# A nanobody against Hsp90, change by change

## The starting design

The starting design was a 119-residue nanobody (VHH) set against a largely helical surface of the molecular chaperone Hsp90 from Lachnospiraceae, of which the sequence here may be one domain. All structures and binding outcomes below were computed, and none was measured.

Target: MTREALKQEVERFLEAYSLCPEGKAAAQAYLEAFGTEHEQEKAKALIQEIKEDIIGIDDLIAFAESEAGKAFFGEEGAKNTAAAAKEAKAKGEDTCICPACQSGKILLANEREIIG

Starting nanobody: QVQLQESGGGLVQPGGSLRLSCAASGFTSRIYVFSWVRQAPGEGREWVSTIGWFEGGIYYADSVKGRFTIARDNVKNTLYLLMDSLKSDDTAVYYCARWDFYDGGREYWGQGTQVTVSS

Structure prediction before any mutation:
């Protein structure tokens, strides 16, 4: 992906409803540093944060089927999440289907390009 | 070594307030769910409140909604349950529980703290 396309992907990542506060801070710092002498430093920090945050598809399924997941999503929400995750897994998905993890996966796949 | 330790339980009168704390140590993950779960004598476990890793990821059981507040201090790695307008039905052992999403998902529990609401 081009450097500008990667910036747009970071903007999508920042807007993901499922992004933790640390991930938001890292994405914001990168975007604020874009085009400055600090861009590469913030890109490295962002990539490291994403590596710490990304969730596997099996972890999502396990959570959605647990009592903790039912409390978190509600019973119907947990059932729907588990079903969607299992469908995605059957199609070859190995990463959580939430917006933050899907965008994070794209950024990790382009680690060399974003860091330089 | 990971650890959860609850504190702040005690004896209060109906209508009183308590703040429970759960100190978390040894955890490194950023993606997790914390819950308060209670168990009254002779009863099963009841999920009371849950707080997740993202903004707006807070849940309360209907039985405590409007009376209890879950909060987290990320600097101190401490989970809180602020309990107001306590009723005798709130008498239970209160557990702090954490679900970590890494390594296939793993659930950790504290030892519990007794809350007794009695006139």
């Amino acid at each position: 992906m081009t450097r500008e396309a990667l910036k747009q992907e970071v903007e999508r990542f920042l807007e993901a409803y499922s992004l933790c506060p640390e991930g938001k801070a890292a994405a914001q710092a990168y975007l604020e540093a874009f085009g400055t002498e600090h861009e590469q430093e913030k890109a490295k920090a962002l990539i490291q944060e994403i590596k710490e945050d990304i969730i596997g598809i099996d972890d999502l399924i396990a959570f959605a089927e647990s009592e903790a997941g039912k409390a978190f999503f509600g019973e119907e929400g947990a059932k729907n999440t588990a079903a969607a995750a299992k469908e995605a897994k059957a199609k070859g998905e190995d990463t959580c289907i939430c917006p933050a993890c899907q965008s994070g996966k794209i950024l990790l796949a382009n680690e060399r390009e974003i860091i330089g | 070594q990971v650890q959860l330790q609850e504190s702040g339980g005690g004896l209060v009168q109906p209508g009183g307030s308590l703040r429970l704390s759960c100190a978390a140590s040894g955890f490194t993950s950023r993606i997790y769910v914390f819950s308060w779960v209670r168990q009254a004598p002779g009863e099963g476990r009841e999920w009371v409140s849950t707080i997740g890793w993202f903004e707006g990821g807070i849940y309360y059981a209907d039985s405590v909604k409007g009376r209890f507040t879950i909060a987290r201090d990320n600097v101190k790695n401490t989970l809180y349950l602020l309990m107001d307008s306590l009723k005798s039905d709130d008498t239970a052992v209160y557990y702090c529980a954490r679900w970590d999403f890494y390594d296939g998902g793993r659930e950790y529990w504290g030892q519990g703290t007794q809350v007794t609401v009695s006139s």

Numbering runs sequentially along each chain and follows no antibody scheme.

In CDR1, binder R30 formed salt bridges with target E49 and E52, while binder I31 lay against target C20, D53 and I55. In CDR2, W53 and F54 met the target loop around S18. From CDR3, W99 and F101 converged on target F63. Binder V33, W47, T50 and Y59 covered the target stretch from F63 to F72.

## F54V + W99Y

The first mutant changed binder F54, which touched target Y17, S18 and F72, and binder W99, which touched target A62, F63 and S66. The pair was predicted to impair binding severely, and the starting design stayed. The mutant could not be placed reliably on the target. Shrinking both aromatic side chains may have removed too much packing, but their effects could not be separated.

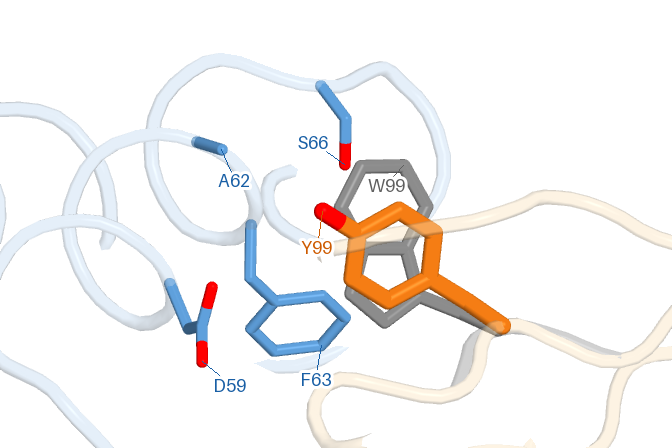
W99Y near target D59, A62, F63 and S66, with the mutant laid onto the earlier pose (old side chain gray, new one orange, target residues blue). Here and below, any dashes link polar atoms that lie close in one sampled model; the text follows the consensus of the predictions, so the two can differ.

## R30E + E107L

Besides its salt bridges, binder R30 rested against target E22, whereas binder E107 only grazed target A68. By the model, R30E + E107L was far less likely to bind, and it was dropped. No dependable pose emerged. A glutamate facing target E49 and E52 would plausibly turn attraction into repulsion, though E107L may also have contributed.

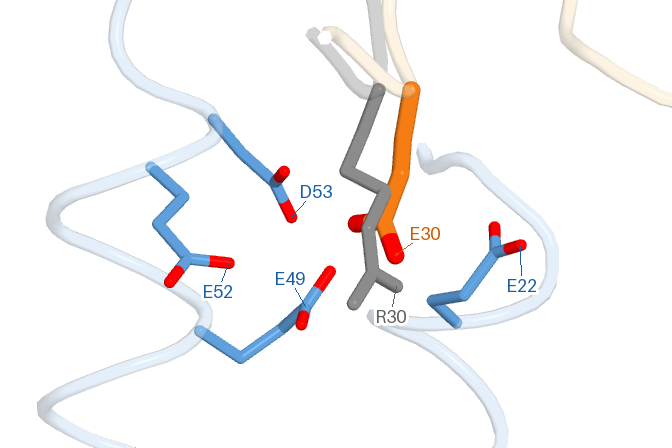
R30E beside target E22, E49, E52 and D53.

## F101L

Leucine replaced binder F101, whose ring lay against target I55, D59 and F63. This change was predicted to improve binding greatly, and the mutant became the best design so far.

L101 kept target I55 and F63 but gave up D59. Binder Y102 gained packing against target D53 and I55, binder R30 reached target D53, and binder W99 lost target A62. A smaller hydrophobic side chain probably let CDR3 settle more comfortably.

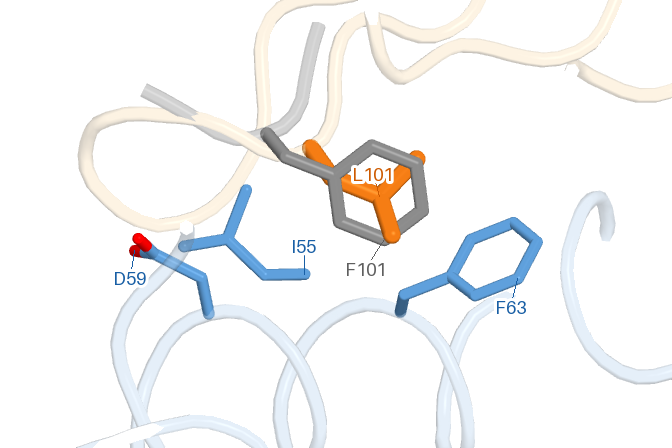
F101L with target I55, D59 and F63.

## G52W + L101N

Binder G52 hardly reached target F72, while binder L101 sat against target I55 and F63. With tryptophan and asparagine in their places, the nanobody was much less likely to bind in the model, so neither was kept. There was no trustworthy pose to inspect. Tryptophan may have crowded CDR2, or polar asparagine may have suited the hydrophobic patch poorly.

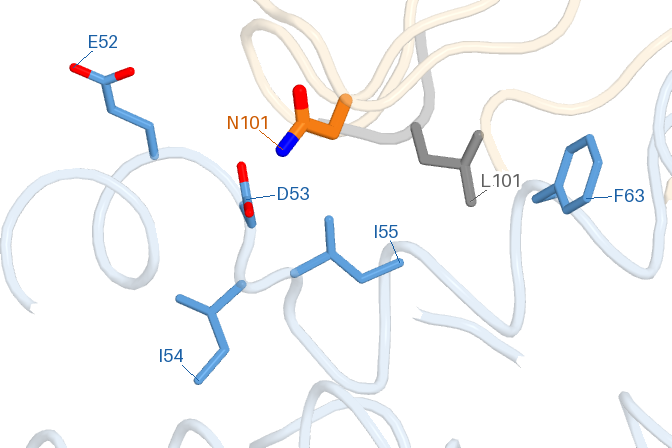
L101N laid onto the earlier pose, near target E52, D53, I54, I55 and F63.

## F54Y

This change added a hydroxyl to binder F54, the ring contacting target Y17, S18 and F72. Binding was predicted to improve, and Y54 was carried forward alongside L101. Tyrosine touched the same residues, so the contacts did not explain the gain. Its hydroxyl may have suited the partly polar surroundings of the target loop.

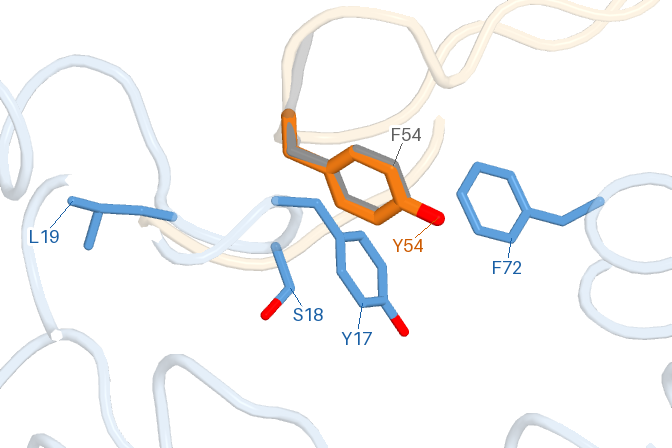
F54Y among target Y17, S18, L19 and F72.

## R30S + W99Y

Binder R30 now touched target E22 and D53 as well as pairing with E49 and E52, and binder W99 lay against target F63, S66 and A68. Changing them to serine and tyrosine was predicted to impair binding sharply, and the best design so far stood.

The nanobody took a different pose. S30 had no stable contact, while Y99 hydrogen-bonded to the backbone of target D59 and met L60, F63, F72 and F73. Losing the salt bridges may have released an anchor, although neither change was tested alone.

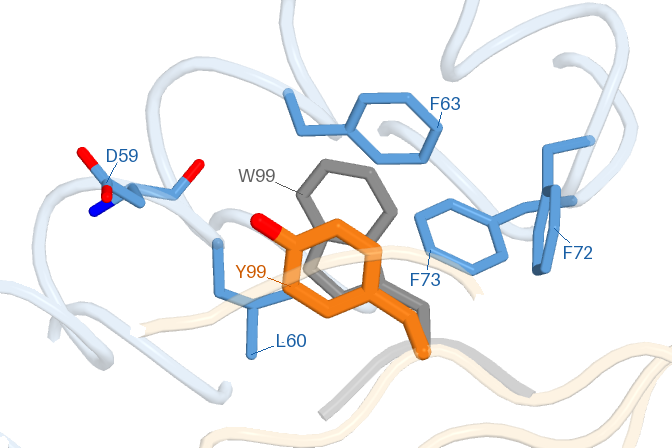
W99Y with target D59, L60, F63, F72 and F73, the old binder laid onto the new pose.

## W99Y + Y102K

Here W99Y, at the site facing target F63, S66 and A68, was paired with Y102K. Binder Y102 had hydrogen-bonded to the backbone of target E52 and D53 and leaned on D53 and I55. The model rated this mutant more likely to bind, and both changes joined the best design so far.

Y99 kept the tryptophan's partners. K102 hydrogen-bonded to the backbone of target K51, E52 and I54 and still touched I55. Elsewhere, binder W47 gained target E67, binder R30 lost target D53, and binder D103 came near the like-charged target D59.

Lysine's positive tip suits the exposed carbonyls at the end of a helix, which may explain the gain, but the credit belonged to the pair. Since Y99 was acceptable here, F54V and R30S became the likelier causes of the earlier losses.

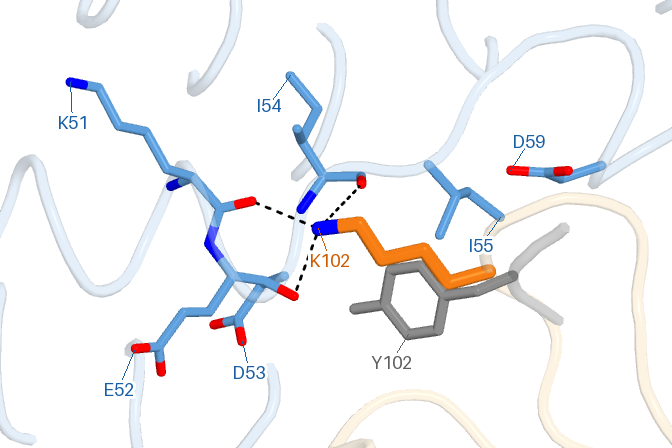
Y102K beside target K51, E52, D53, I54, I55 and D59.

## Y99V

Valine replaced binder Y99, which spanned target F63, S66 and A68. The change was predicted to impair binding heavily, so tyrosine stayed. V99 reached F63 and A68 but not S66. Binder W47 also lost target E67, and binder D103 lost its backbone hydrogen bond to target D59. Valine was probably too short to fill the site and support its neighbours.

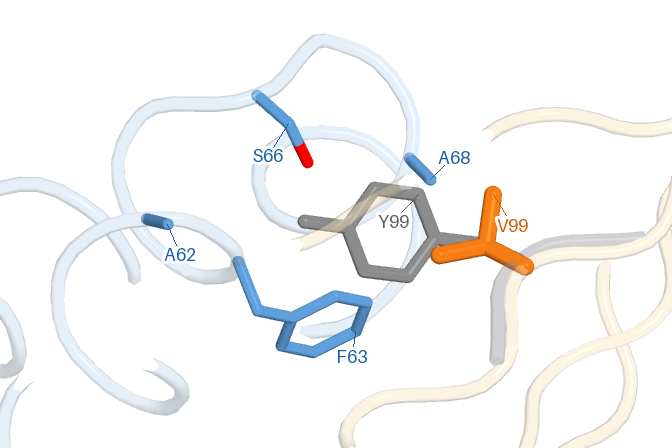
Y99V with target A62, F63, S66 and A68.

## E55Q

Binder E55 formed a salt bridge with target K24, and E55Q removed its charge. Predicted binding was essentially unchanged, and E55 was retained. Q55 only brushed K24, while binder K102 gained packing against target E52. The bridge seemed to add little, as is common when water competes for both charges.

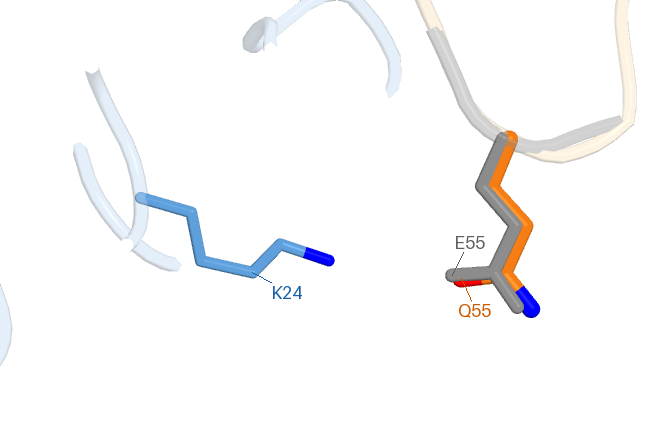
E55Q opposite target K24.

## L101W

Binder L101, nestled against target I55 and F63, became tryptophan. The model made this mutant far less likely to bind, and it was set aside.

W101 kept those partners and added target D59 and L60. However, binder K102 lost its hydrogen bond to target K51 and its packing against I55, and binder D103 lost its backbone bond to target D59. The bulky ring apparently gained its contacts by displacing the rest of the loop.

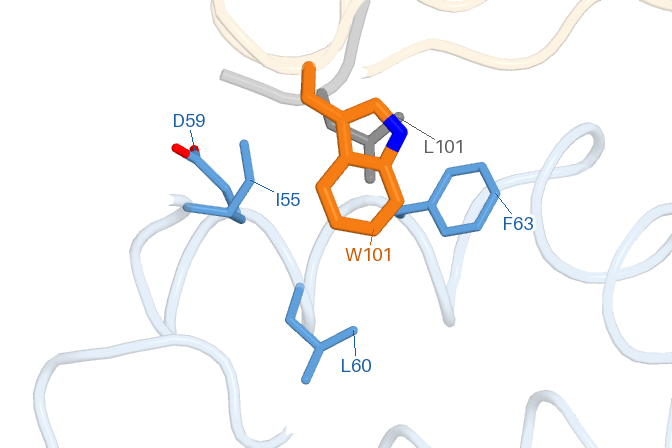
L101W among target I55, D59, L60 and F63.

## R30F + Y59L

This mutant changed binder R30, which engaged target E22, E49 and E52, and binder Y59, which covered target A71 and F72. Together the changes were predicted to impair binding greatly, and both were discarded.

The pose shifted. F30 met target F13, L19, C20, D53 and A100, and L59 met target F73. Binder I31 traded target C20 and D53 for C101. Every mutant lacking R30 had fared badly, suggesting that its salt bridges held the nanobody in register, though each carried a second change.

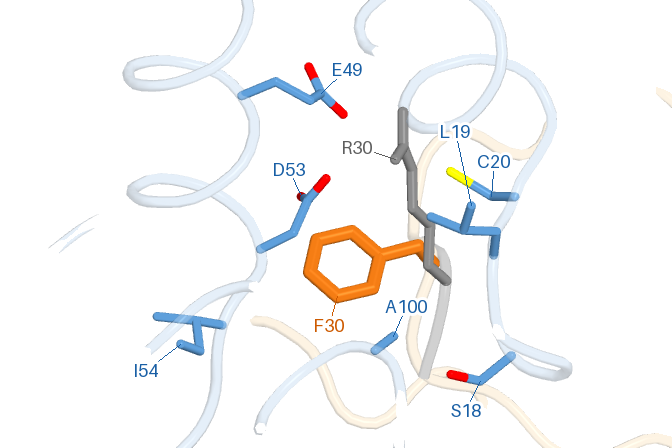
R30F with target S18, L19, C20, E49, D53, I54 and A100, the old binder laid onto the new pose.

## Y54F + K102V

Binder Y54, against target Y17, S18 and F72, returned to phenylalanine. Binder K102, bonded to the target backbone at K51, E52 and I54, became valine. By the model, the result was less likely to bind, and it was not kept.

F54 held the same contacts, but V102 merely skimmed the target and lost the lysine's hydrogen bonds. Undoing F54Y probably accounted for some of the decline, leaving valine's share uncertain.

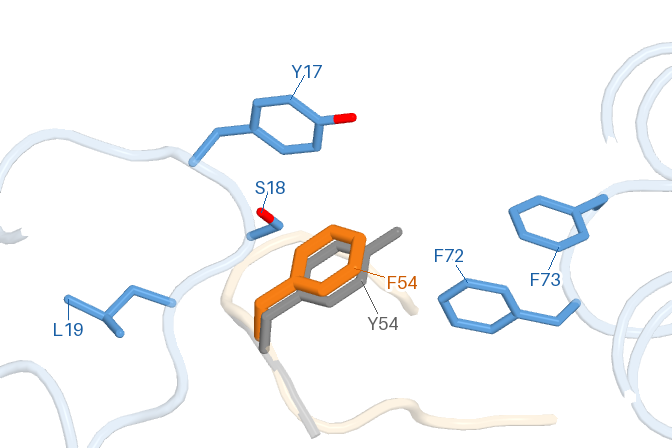
Y54F near target Y17, S18, L19, F72 and F73.

## E55K

This change reversed the charge of binder E55, the partner of target K24. The mutant was modelled as about equally likely to bind, leaving the best design so far in place. K55 found no lasting contact. Together with E55Q, this suggested a tolerant position whose side chain could turn toward solvent.

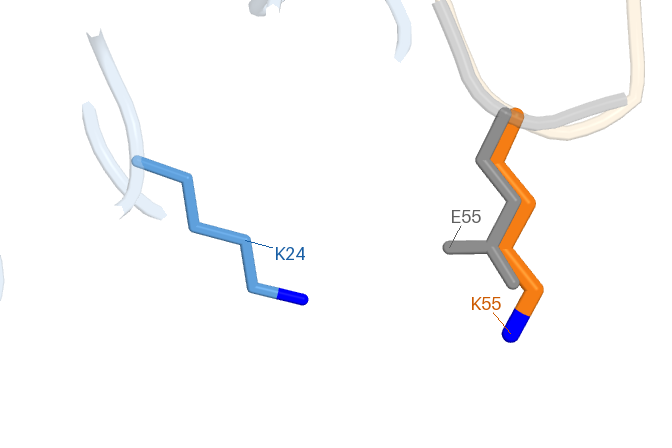
E55K and target K24.

## K102V + D103K

K102V again removed the binder lysine that bonded to the target backbone. D103K replaced a binder aspartate whose backbone hydrogen-bonded to target D59 while its charge sat close to that acid. The combination was predicted to impair binding and was dropped.

V102 made only glancing contacts, and K103 scarcely reached D59, forming no salt bridge. Both mutants containing K102V had lost ground, pointing to the lysine's hydrogen bonds without isolating them.

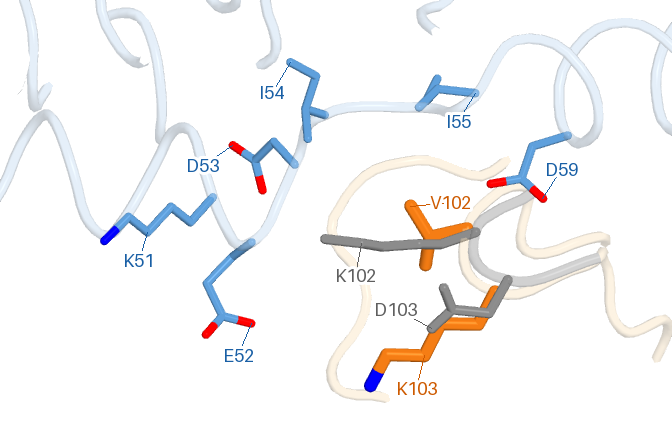
K102V + D103K with target K51, E52, D53, I54, I55 and D59.

## Y59I

Isoleucine replaced binder Y59, which lay over target A71 and F72. The change was predicted to leave binding about the same, and tyrosine remained. I59 kept F72 but lost A71, and binder W47 lost target E67. A hydrophobic contact with F72 seemed sufficient, which also made R30F the stronger suspect in R30F + Y59L.

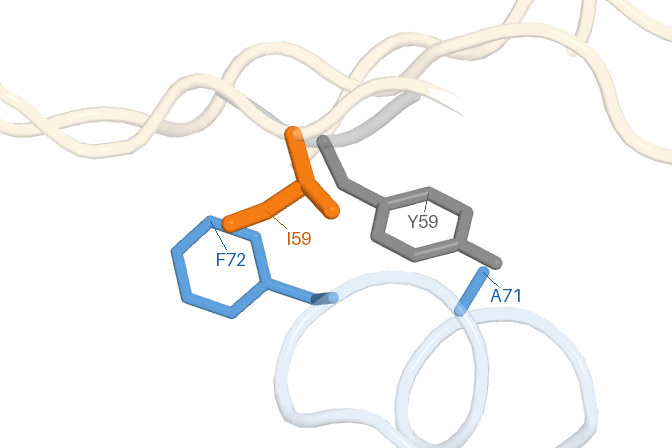
Y59I beside target A71 and F72.

## L101K

Lysine took the place of binder L101 against target I55 and F63. Binding became far less likely, by the model, and leucine was kept. K101 touched F63 but lost I55, and binder W47 lost target E67. Burying a charge on this hydrophobic patch was probably costly, in line with the mutant that carried polar L101N.

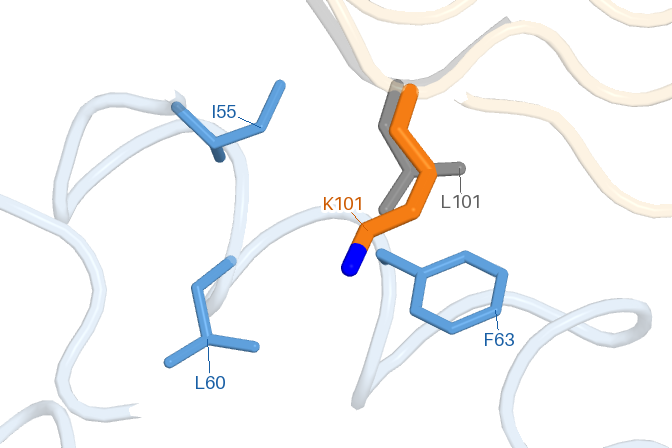
L101K with target I55, L60 and F63.

## The best design: F54Y + W99Y + F101L + Y102K

The best design overall carried these four changes. Its interface was modelled with confidence, and it was predicted to be far more likely to bind than the start.

Final nanobody: QVQLQESGGGLVQPGGSLRLSCAASGFTSRIYVFSWVRQAPGEGREWVSTIGWYEGGIYYADSVKGRFTIARDNVKNTLYLLMDSLKSDDTAVYYCARYDLKDGGREYWGQGTQVTVSS

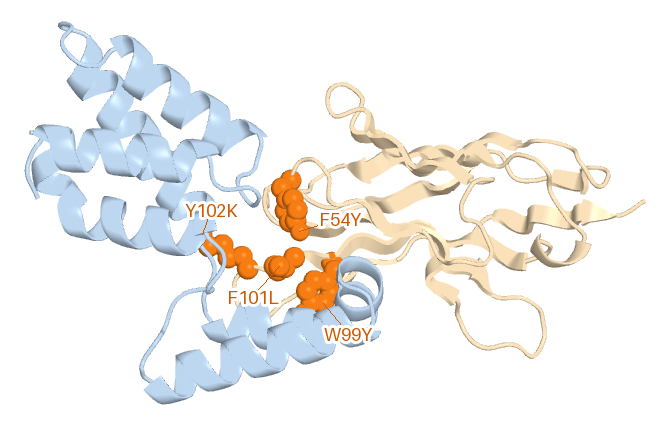
The whole final complex, with the target pale blue, the binder pale orange and the side chains that differ from the start as orange spheres.

## What this target wants from a binder

The predictions favor a closely fitted hydrophobic core over target I55, F63 and F72. At binder position 101 they favor leucine over larger rings or a charge. Position 99 appears to need an aromatic ring's reach, and at position 54 tyrosine is preferred to phenylalanine. Binder I31, V33, W47, T50 and W53 completed this surface but were never varied.

Around that core, the predictions favor arginine at binder position 30, facing target E49 and E52, and lysine at 102, reaching the target backbone at K51, E52 and I54. Both preferences rest on paired changes. Binder position 55 tolerated either charge or none, and position 59 accepted isoleucine.

The predictions argue against removing R30, shrinking position 99 or 102 to valine, and putting a bulky, polar or charged side chain at 101.